Designing a minibinder against a Variovorax YdaS family protein

The target is a YdaS family helix-turn-helix protein from Variovorax.

Target sequence: MSKPKLINPEAEVLRVRNRAVLLRVVNVLGSQAAAGAACGKTQGHFSHWLKAGMVPAEHCPALEGATRAKGQVVYCEEMRPDVPWRHVRDWPLTWCANEGTCAHA

Starting binder sequence: SSESVLKLAEIIDKYLDEELTSEELVEALEDEGLDEYFVKKLKEAVKKNGGNKFSIAVLLPYILVQAQ

Folding the sequences together gives this model.
Amino acid sequence: MSKPKLINPEAEVLRVRNRAVLLRVVNVLGSQAAAGAACGKTQGHFSHWLKAGMVPAEHCPALEGATRAKGQVVYCEEMRPDVPWRHVRDWPLTWCANEGTCAHA
Amino acid sequence: SSESVLKLAEIIDKYLDEELTSEELVEALEDEGLDEYFVKKLKEAVKKNGGNKFSIAVLLPYILVQAQ
């Protein structure tokens, strides 16, 4: 039985706000394809995030860097205000080494 | 408050889905009581660049934050 139908106005407003922020990213970078490429992903991935109003937190730094390079920065804090970016930026790189190849010296 | 901001969010969501033109967005937001400061800014953005989506997109998050 199942999921109740629940409307949370604050969550819906945040979703739409996030969509507007992601539209700004697209306009700064020139296209959804360019935004996807900044993340190492396709236009289709970015289009999905734009429709959902949520970009994965791991891609926010790449988008921030790309928009900064264009002179119209969009910060991680704008794209994912729910993420404690101050603490994320302090995380040790050992997490990354366990999940991939970021153990370069 | 919540109901007011939700109505604005619904209008903005339609615009982001391309169901509204930039001109229709501004009219709908104005009809819902959007503050005249933002109405003026949106009208300027529509007029100046023919509804350039960048100029409008810059304003939308502020509209939602201020309308809380």

All structures and binding outcomes here are computed predictions, and experiments might show something different.

Round 1. Does the binder replacement F54→L compromise predicted binding relative to the starting design?

Result: No, it improves it. On the binder's fourth helix, F54 lies against target R24, N27, V28 and Q72. Leucine keeps all of these but Q72, so a smaller hydrophobic side chain may fit this patch more comfortably. L54 is carried forward.

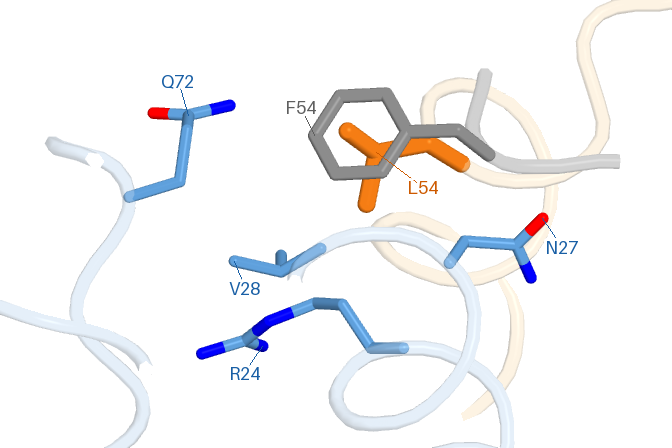
F54→L beside target R24, N27, V28 and Q72, with the old side chain gray, the new one orange and target residues blue. Here and below, any dashes link polar atoms that lie close in one sampled model; the discussion ignores those that don't recur across predictions.

Round 2. Is predicted binding preserved, improved or reduced following V58→A?

Result: Greatly reduced. Binder V58, in helix 4, rests on target R24, and the alanine variant has no reliable bound position. Lost packing against the arginine may matter in this version of the binder. V58 stays.

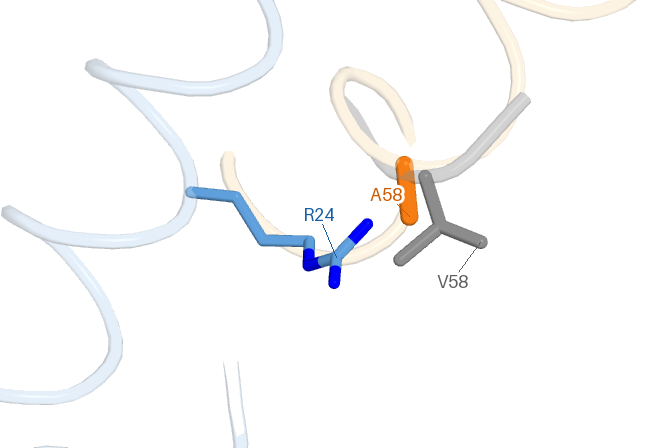
V58→A near target R24, with the variant overlaid on the earlier design's pose.

Round 3. In which direction does D13→E + Q68→M push modelled binding?

Result: Upward. In helix 1, binder D13 forms salt bridges with target R15 and R19, touches V16 and sits near the like-charged E12. The longer glutamate keeps all this and also packs against R19. At the binder's tail, Q68 touches target V13, while methionine reaches E10 and L14 too. Either gain in packing could help, but their effects cannot be separated. Both replacements are kept.

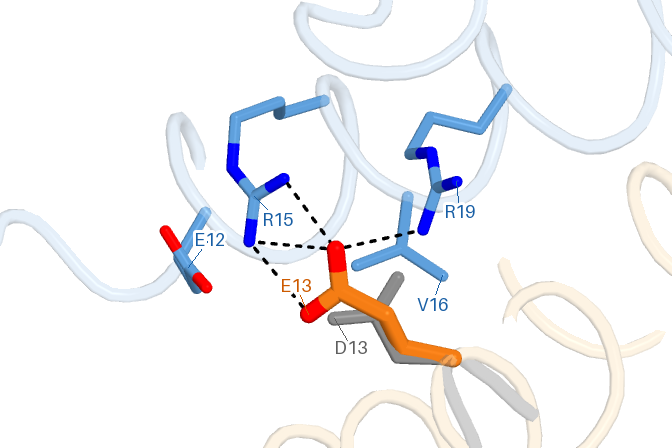
D13→E with target E12, R15, V16 and R19.

Round 4. If K53→R were made, would you expect a stronger or weaker binder?

Result: Weaker, as modelled. Lysine and arginine at this helix 4 position both only graze target N27, so the contacts do not explain the loss. K53 stays.

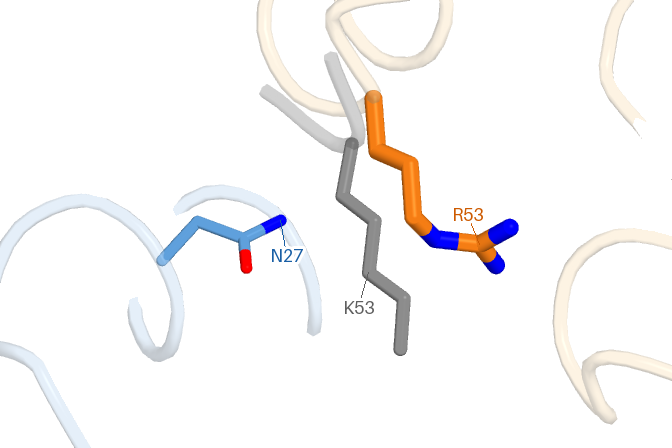
K53→R next to target N27.

Round 5. Can you say whether E13→V raises predicted binding?

Result: It doesn't; it lowers it sharply. Binder E13 pairs with target R15 and R19 and leans on V16 and R19. Valine is short and uncharged, and the variant finds no convincing placement, probably because it cannot make those salt bridges. E13 is retained.

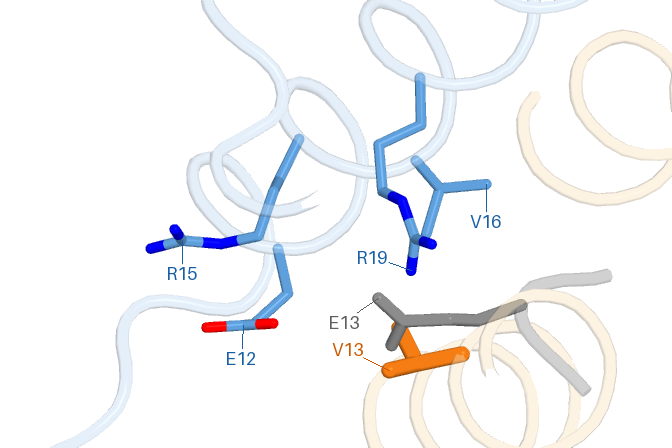
E13→V among target E12, R15, V16 and R19.

Round 6. Does D17→T compromise computed binding relative to the best design so far?

Result: Yes, severely. Binder D17, a turn along helix 1 from E13, also forms a salt bridge with target R19. With neutral threonine the bound arrangement becomes uncertain, suggesting that a hydroxyl cannot stand in for the negative charge. D17 stays.

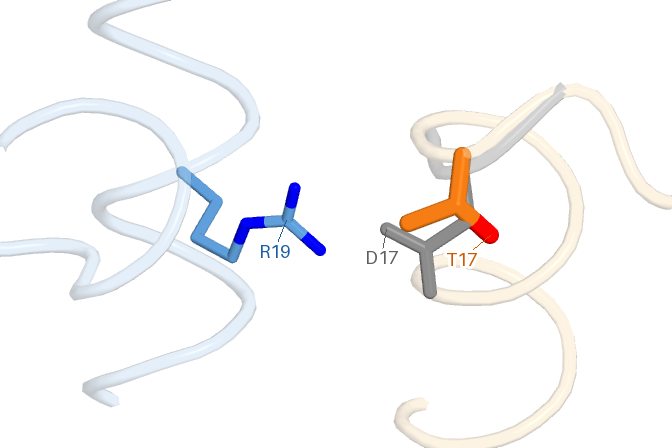
D17→T near target R19, with the variant superimposed on the earlier design's pose.

Round 7. Is modelled binding preserved, improved or reduced following E13→I?

Result: Reduced by a wide margin. No dependable complex emerges. Isoleucine offers more hydrophobic surface than valine but is equally unable to pair with target R15 and R19, which again points to a need for an acid. The binder keeps E13.

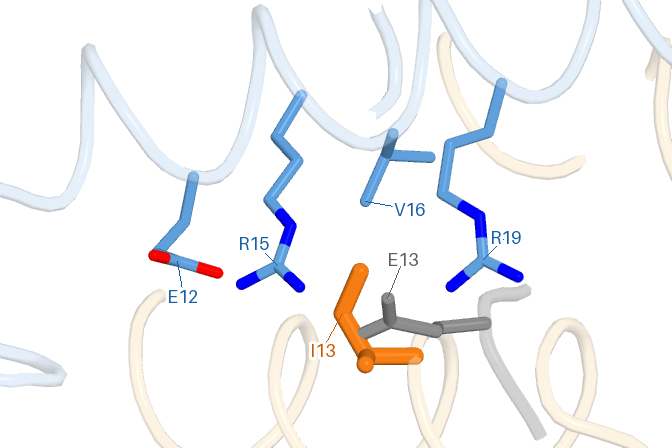
E13→I facing target E12, R15, V16 and R19.

Round 8. In which direction does V58→A push predicted binding when made on the best design so far?

Result: Nowhere; it stays about level. Valine sits against target R24, whereas alanine only brushes it. The same replacement is very costly in round 2, before D13→E + Q68→M, so that pair may leave the interface less dependent on this contact. With no gain, V58 stays.

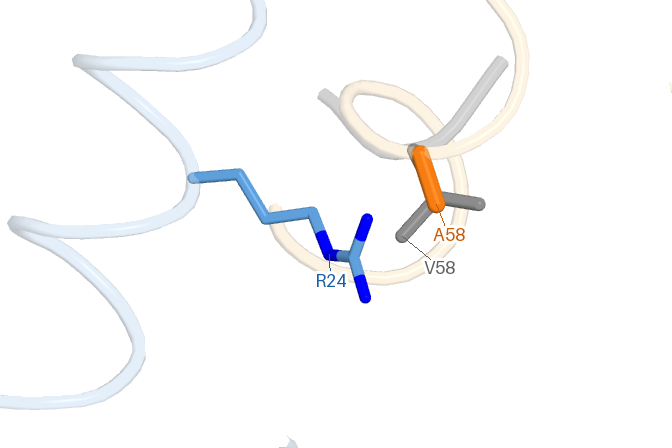
V58→A beside target R24.

Round 9. If L6→E were made, would you expect a stronger or weaker binder?

Result: Much weaker in the prediction. Binder L6, in helix 1, lies against target P9 and E12, and the glutamate variant cannot be placed with confidence. It plausibly gives up hydrophobic packing while bringing a negative charge near target E12. The replacement is dropped.

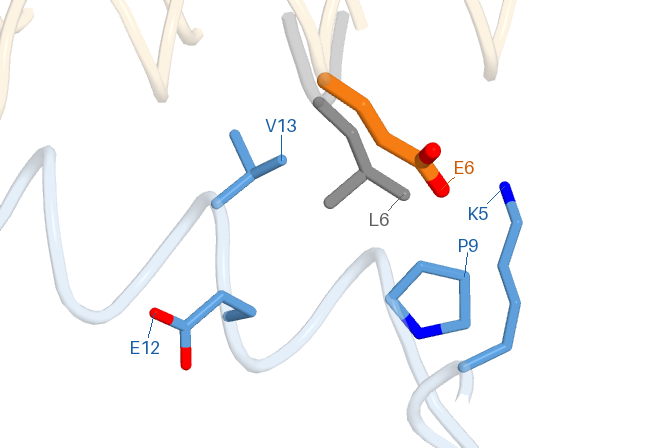
L6→E with target K5, P9, E12 and V13.

Round 10. Can you say whether L64→K raises computed binding?

Result: It doesn't; it lowers it greatly. Binder L64, in helix 4, nestles against target V13, V16 and R17. Lysine leaves the complex poorly defined, likely because a positive charge suits neither the valines nor the arginine. L64 stays.

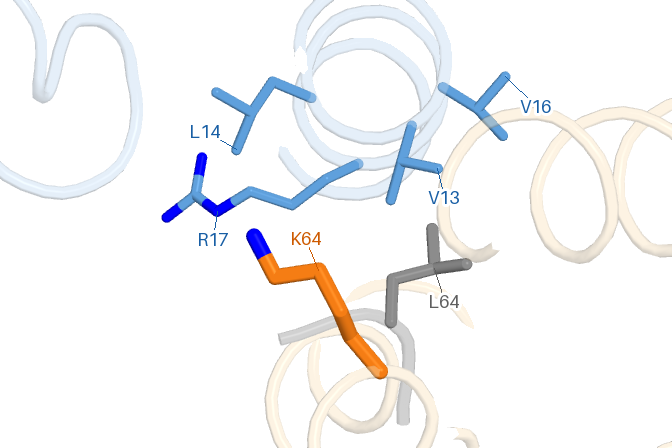
L64→K near target V13, L14, V16 and R17, with the variant overlaid on the earlier design's pose.

Round 11. Does S2→L + L6→Y compromise predicted binding relative to the best design so far?

Result: Yes, it does. In helix 1, binder S2 touches target P9, and leucine adds E10. Tyrosine at binder position 6 keeps target P9 and E12 and adds V13. The wider contacts do not account for the decline, and neither replacement can be blamed alone. Both are dropped.

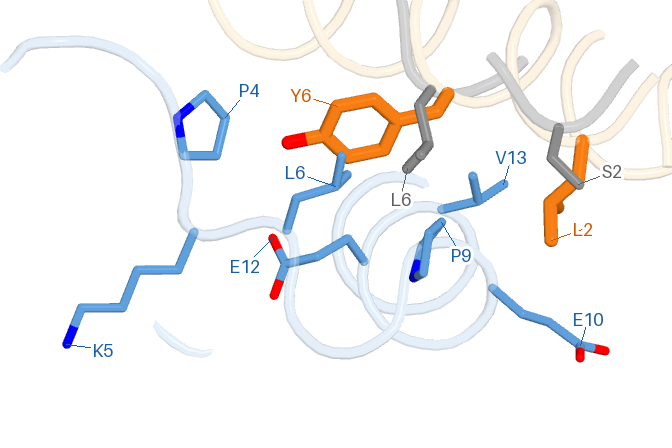
S2→L + L6→Y with target residues including P9, E10, E12 and V13.

Round 12. Is computed binding preserved, improved or reduced following L54→F?

Result: Reduced. Binder L54 meets target R24, N27 and V28, while the restored phenylalanine meets R24, V28 and Q72. Phenylalanine also fares worse than leucine in round 1, where it does touch N27, so size or shape seems a likelier cause than that lost contact. L54 stays.

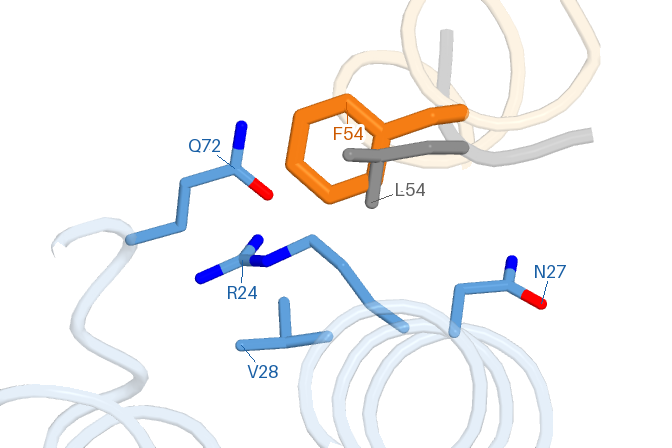
L54→F beside target R24, N27, V28 and Q72.

Round 13. In which direction does L6→Y + V65→A push modelled binding?

Result: Steeply downward. Beforehand, binder L6 rests on target P9 and E12, and binder V65, in helix 4, skims target R17. Afterward there is no trustworthy pose to inspect. Both variants carrying Y6 fare poorly, but neither tests it alone, so the cause remains open. Neither replacement is kept.

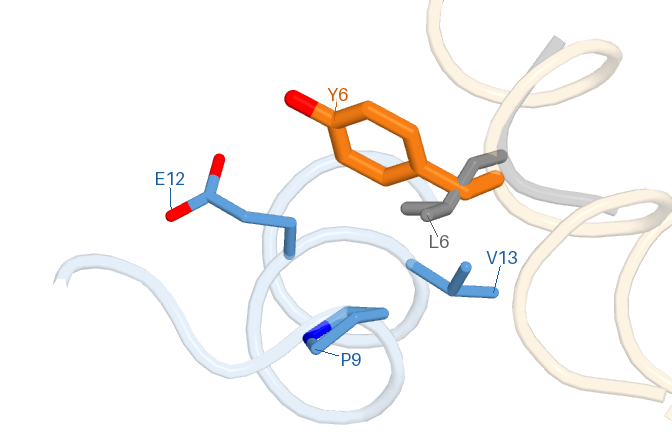
L6→Y with target P9, E12 and V13.

Round 14. If D17→W were made, would you expect a stronger or weaker binder?

Result: Far weaker, as computed. The salt bridge to target R19 disappears, and tryptophan instead meets target L50, outside the usual site. Binder E13 also loses its bridge to target R15, suggesting that the binder shifts. As with threonine, removing the acid appears costly. D17 stays.

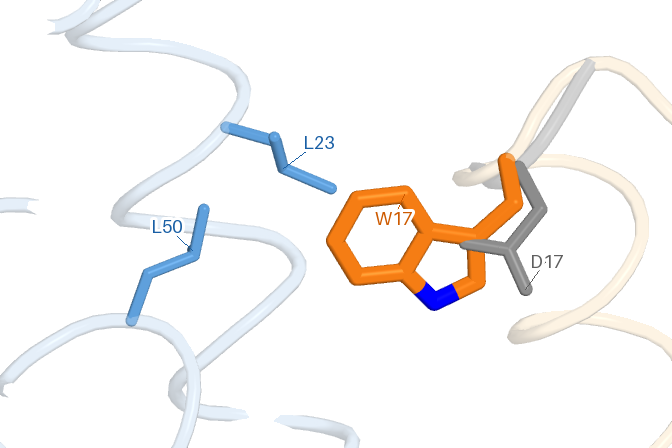
D17→W near target L23 and L50, with the old binder overlaid on the new pose.

Round 15. Can you say whether A57→L raises predicted binding?

Result: It does, by a large margin. Binder A57, in helix 4, touches target R24, while leucine reaches both L23 and R24. The larger side chain probably fills space that alanine leaves open, burying hydrophobic surface against the target's leucine and the arginine's carbon chain. L57 is carried forward.

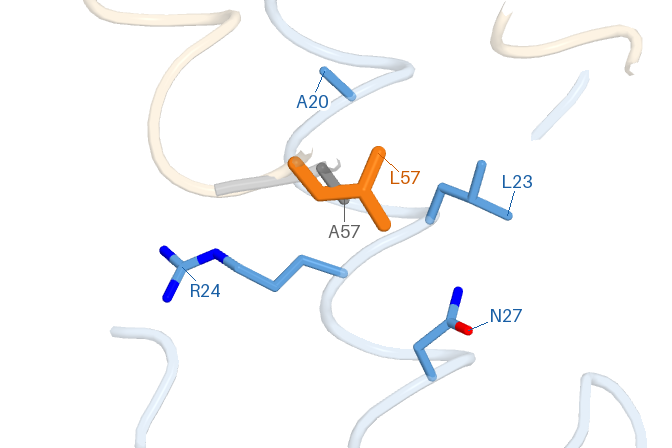
A57→L among target A20, L23, R24 and N27.

Round 16. Does S4→K compromise modelled binding relative to the best design so far?

Result: No, it roughly matches it. Neither serine nor lysine at this helix 1 position makes lasting contact with the target, which is consistent with so little change. S4 stays.

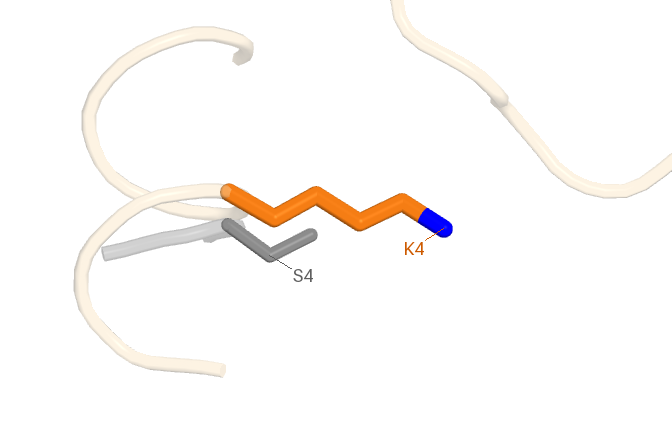
S4→K, with no target residue near enough to be drawn.

Round 17. Is predicted binding preserved, improved or reduced following S2→M?

Result: Preserved. Binder S2 only grazes target P9 in this design, whereas methionine lies against P9 and E10. Binder L6 also picks up the target's own L6 and V13. The extra contacts bring no evident benefit, and S2 stays.

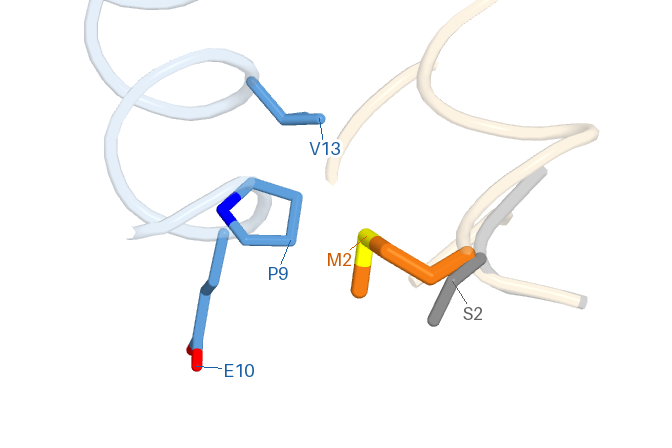
S2→M with target P9, E10 and V13.

Round 18. In which direction does A9→R push computed binding?

Result: Downward. Binder A9, in helix 1, sits against target V13 and V16. Arginine keeps both and reaches target E12, but brings its positive charge close to target R15. Binder L6 loses its contact with target E12, and binder E13 is no longer near that like charge. Repulsion from R15 and crowding may outweigh any gains. A9 stays.

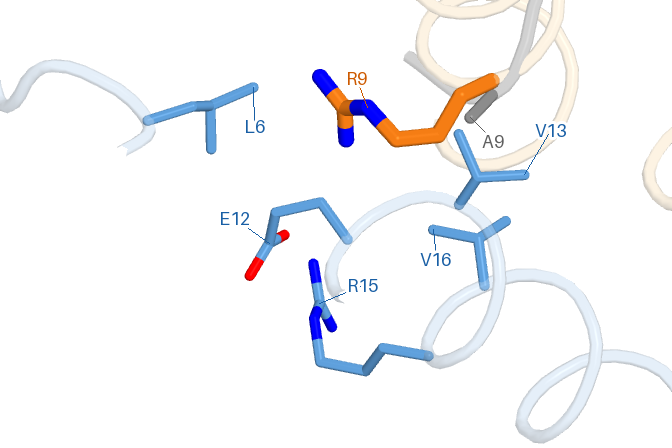
A9→R with target L6, E12, V13, R15 and V16.

The best design overall comes from round 15 and carries D13→E + F54→L + A57→L + Q68→M. It is predicted to bind far better than the starting design, with a confidently modelled interface.

Final binder sequence: SSESVLKLAEIIEKYLDEELTSEELVEALEDEGLDEYFVKKLKEAVKKNGGNKLSILVLLPYILVQAM

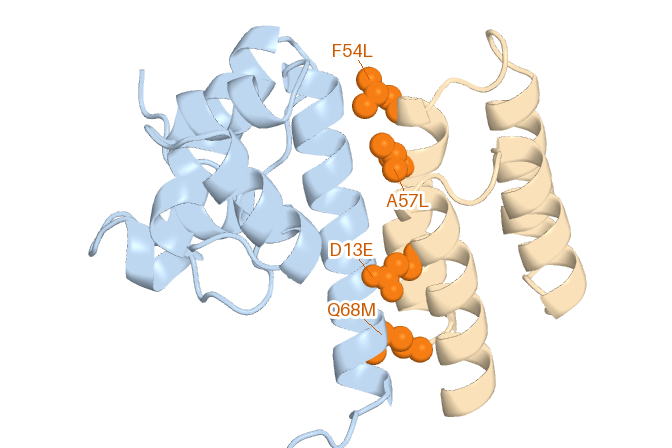
The whole final complex, with the target pale blue, the binder pale orange and side chains that differ from the start as orange spheres.

For this target, the predictions favor a binder that covers the helical stretch from P9 to V28 with hydrophobic side chains and meets R15 and R19 with acids. Binder E13 pairs with both arginines and D17 with R19, and every uncharged replacement tried at either position is very costly. Alongside them, binder V5, L6, A9, I12 and L16 supply helix 1's packing, with alanine preferred over arginine at 9.

On helix 4, the predictions favor leucine at 54 against target R24, N27 and V28, at 57 against L23 and R24, and at 64 against V13, V16 and R17. The preferred size depends on the spot, since position 54 gains from shrinking and 57 from growing. Binder V58, P61 and V65 add packing, with valine a safer choice than alanine at 58. Binder M68 covers target E10, V13 and L14, although its benefit is seen only together with E13.

The predictions argue against removing the acids at binder positions 13 and 17, placing glutamate at 6 or lysine at 64, and using arginine at 9 or 53. They also give no reason to enlarge position 2 just to touch more of the target.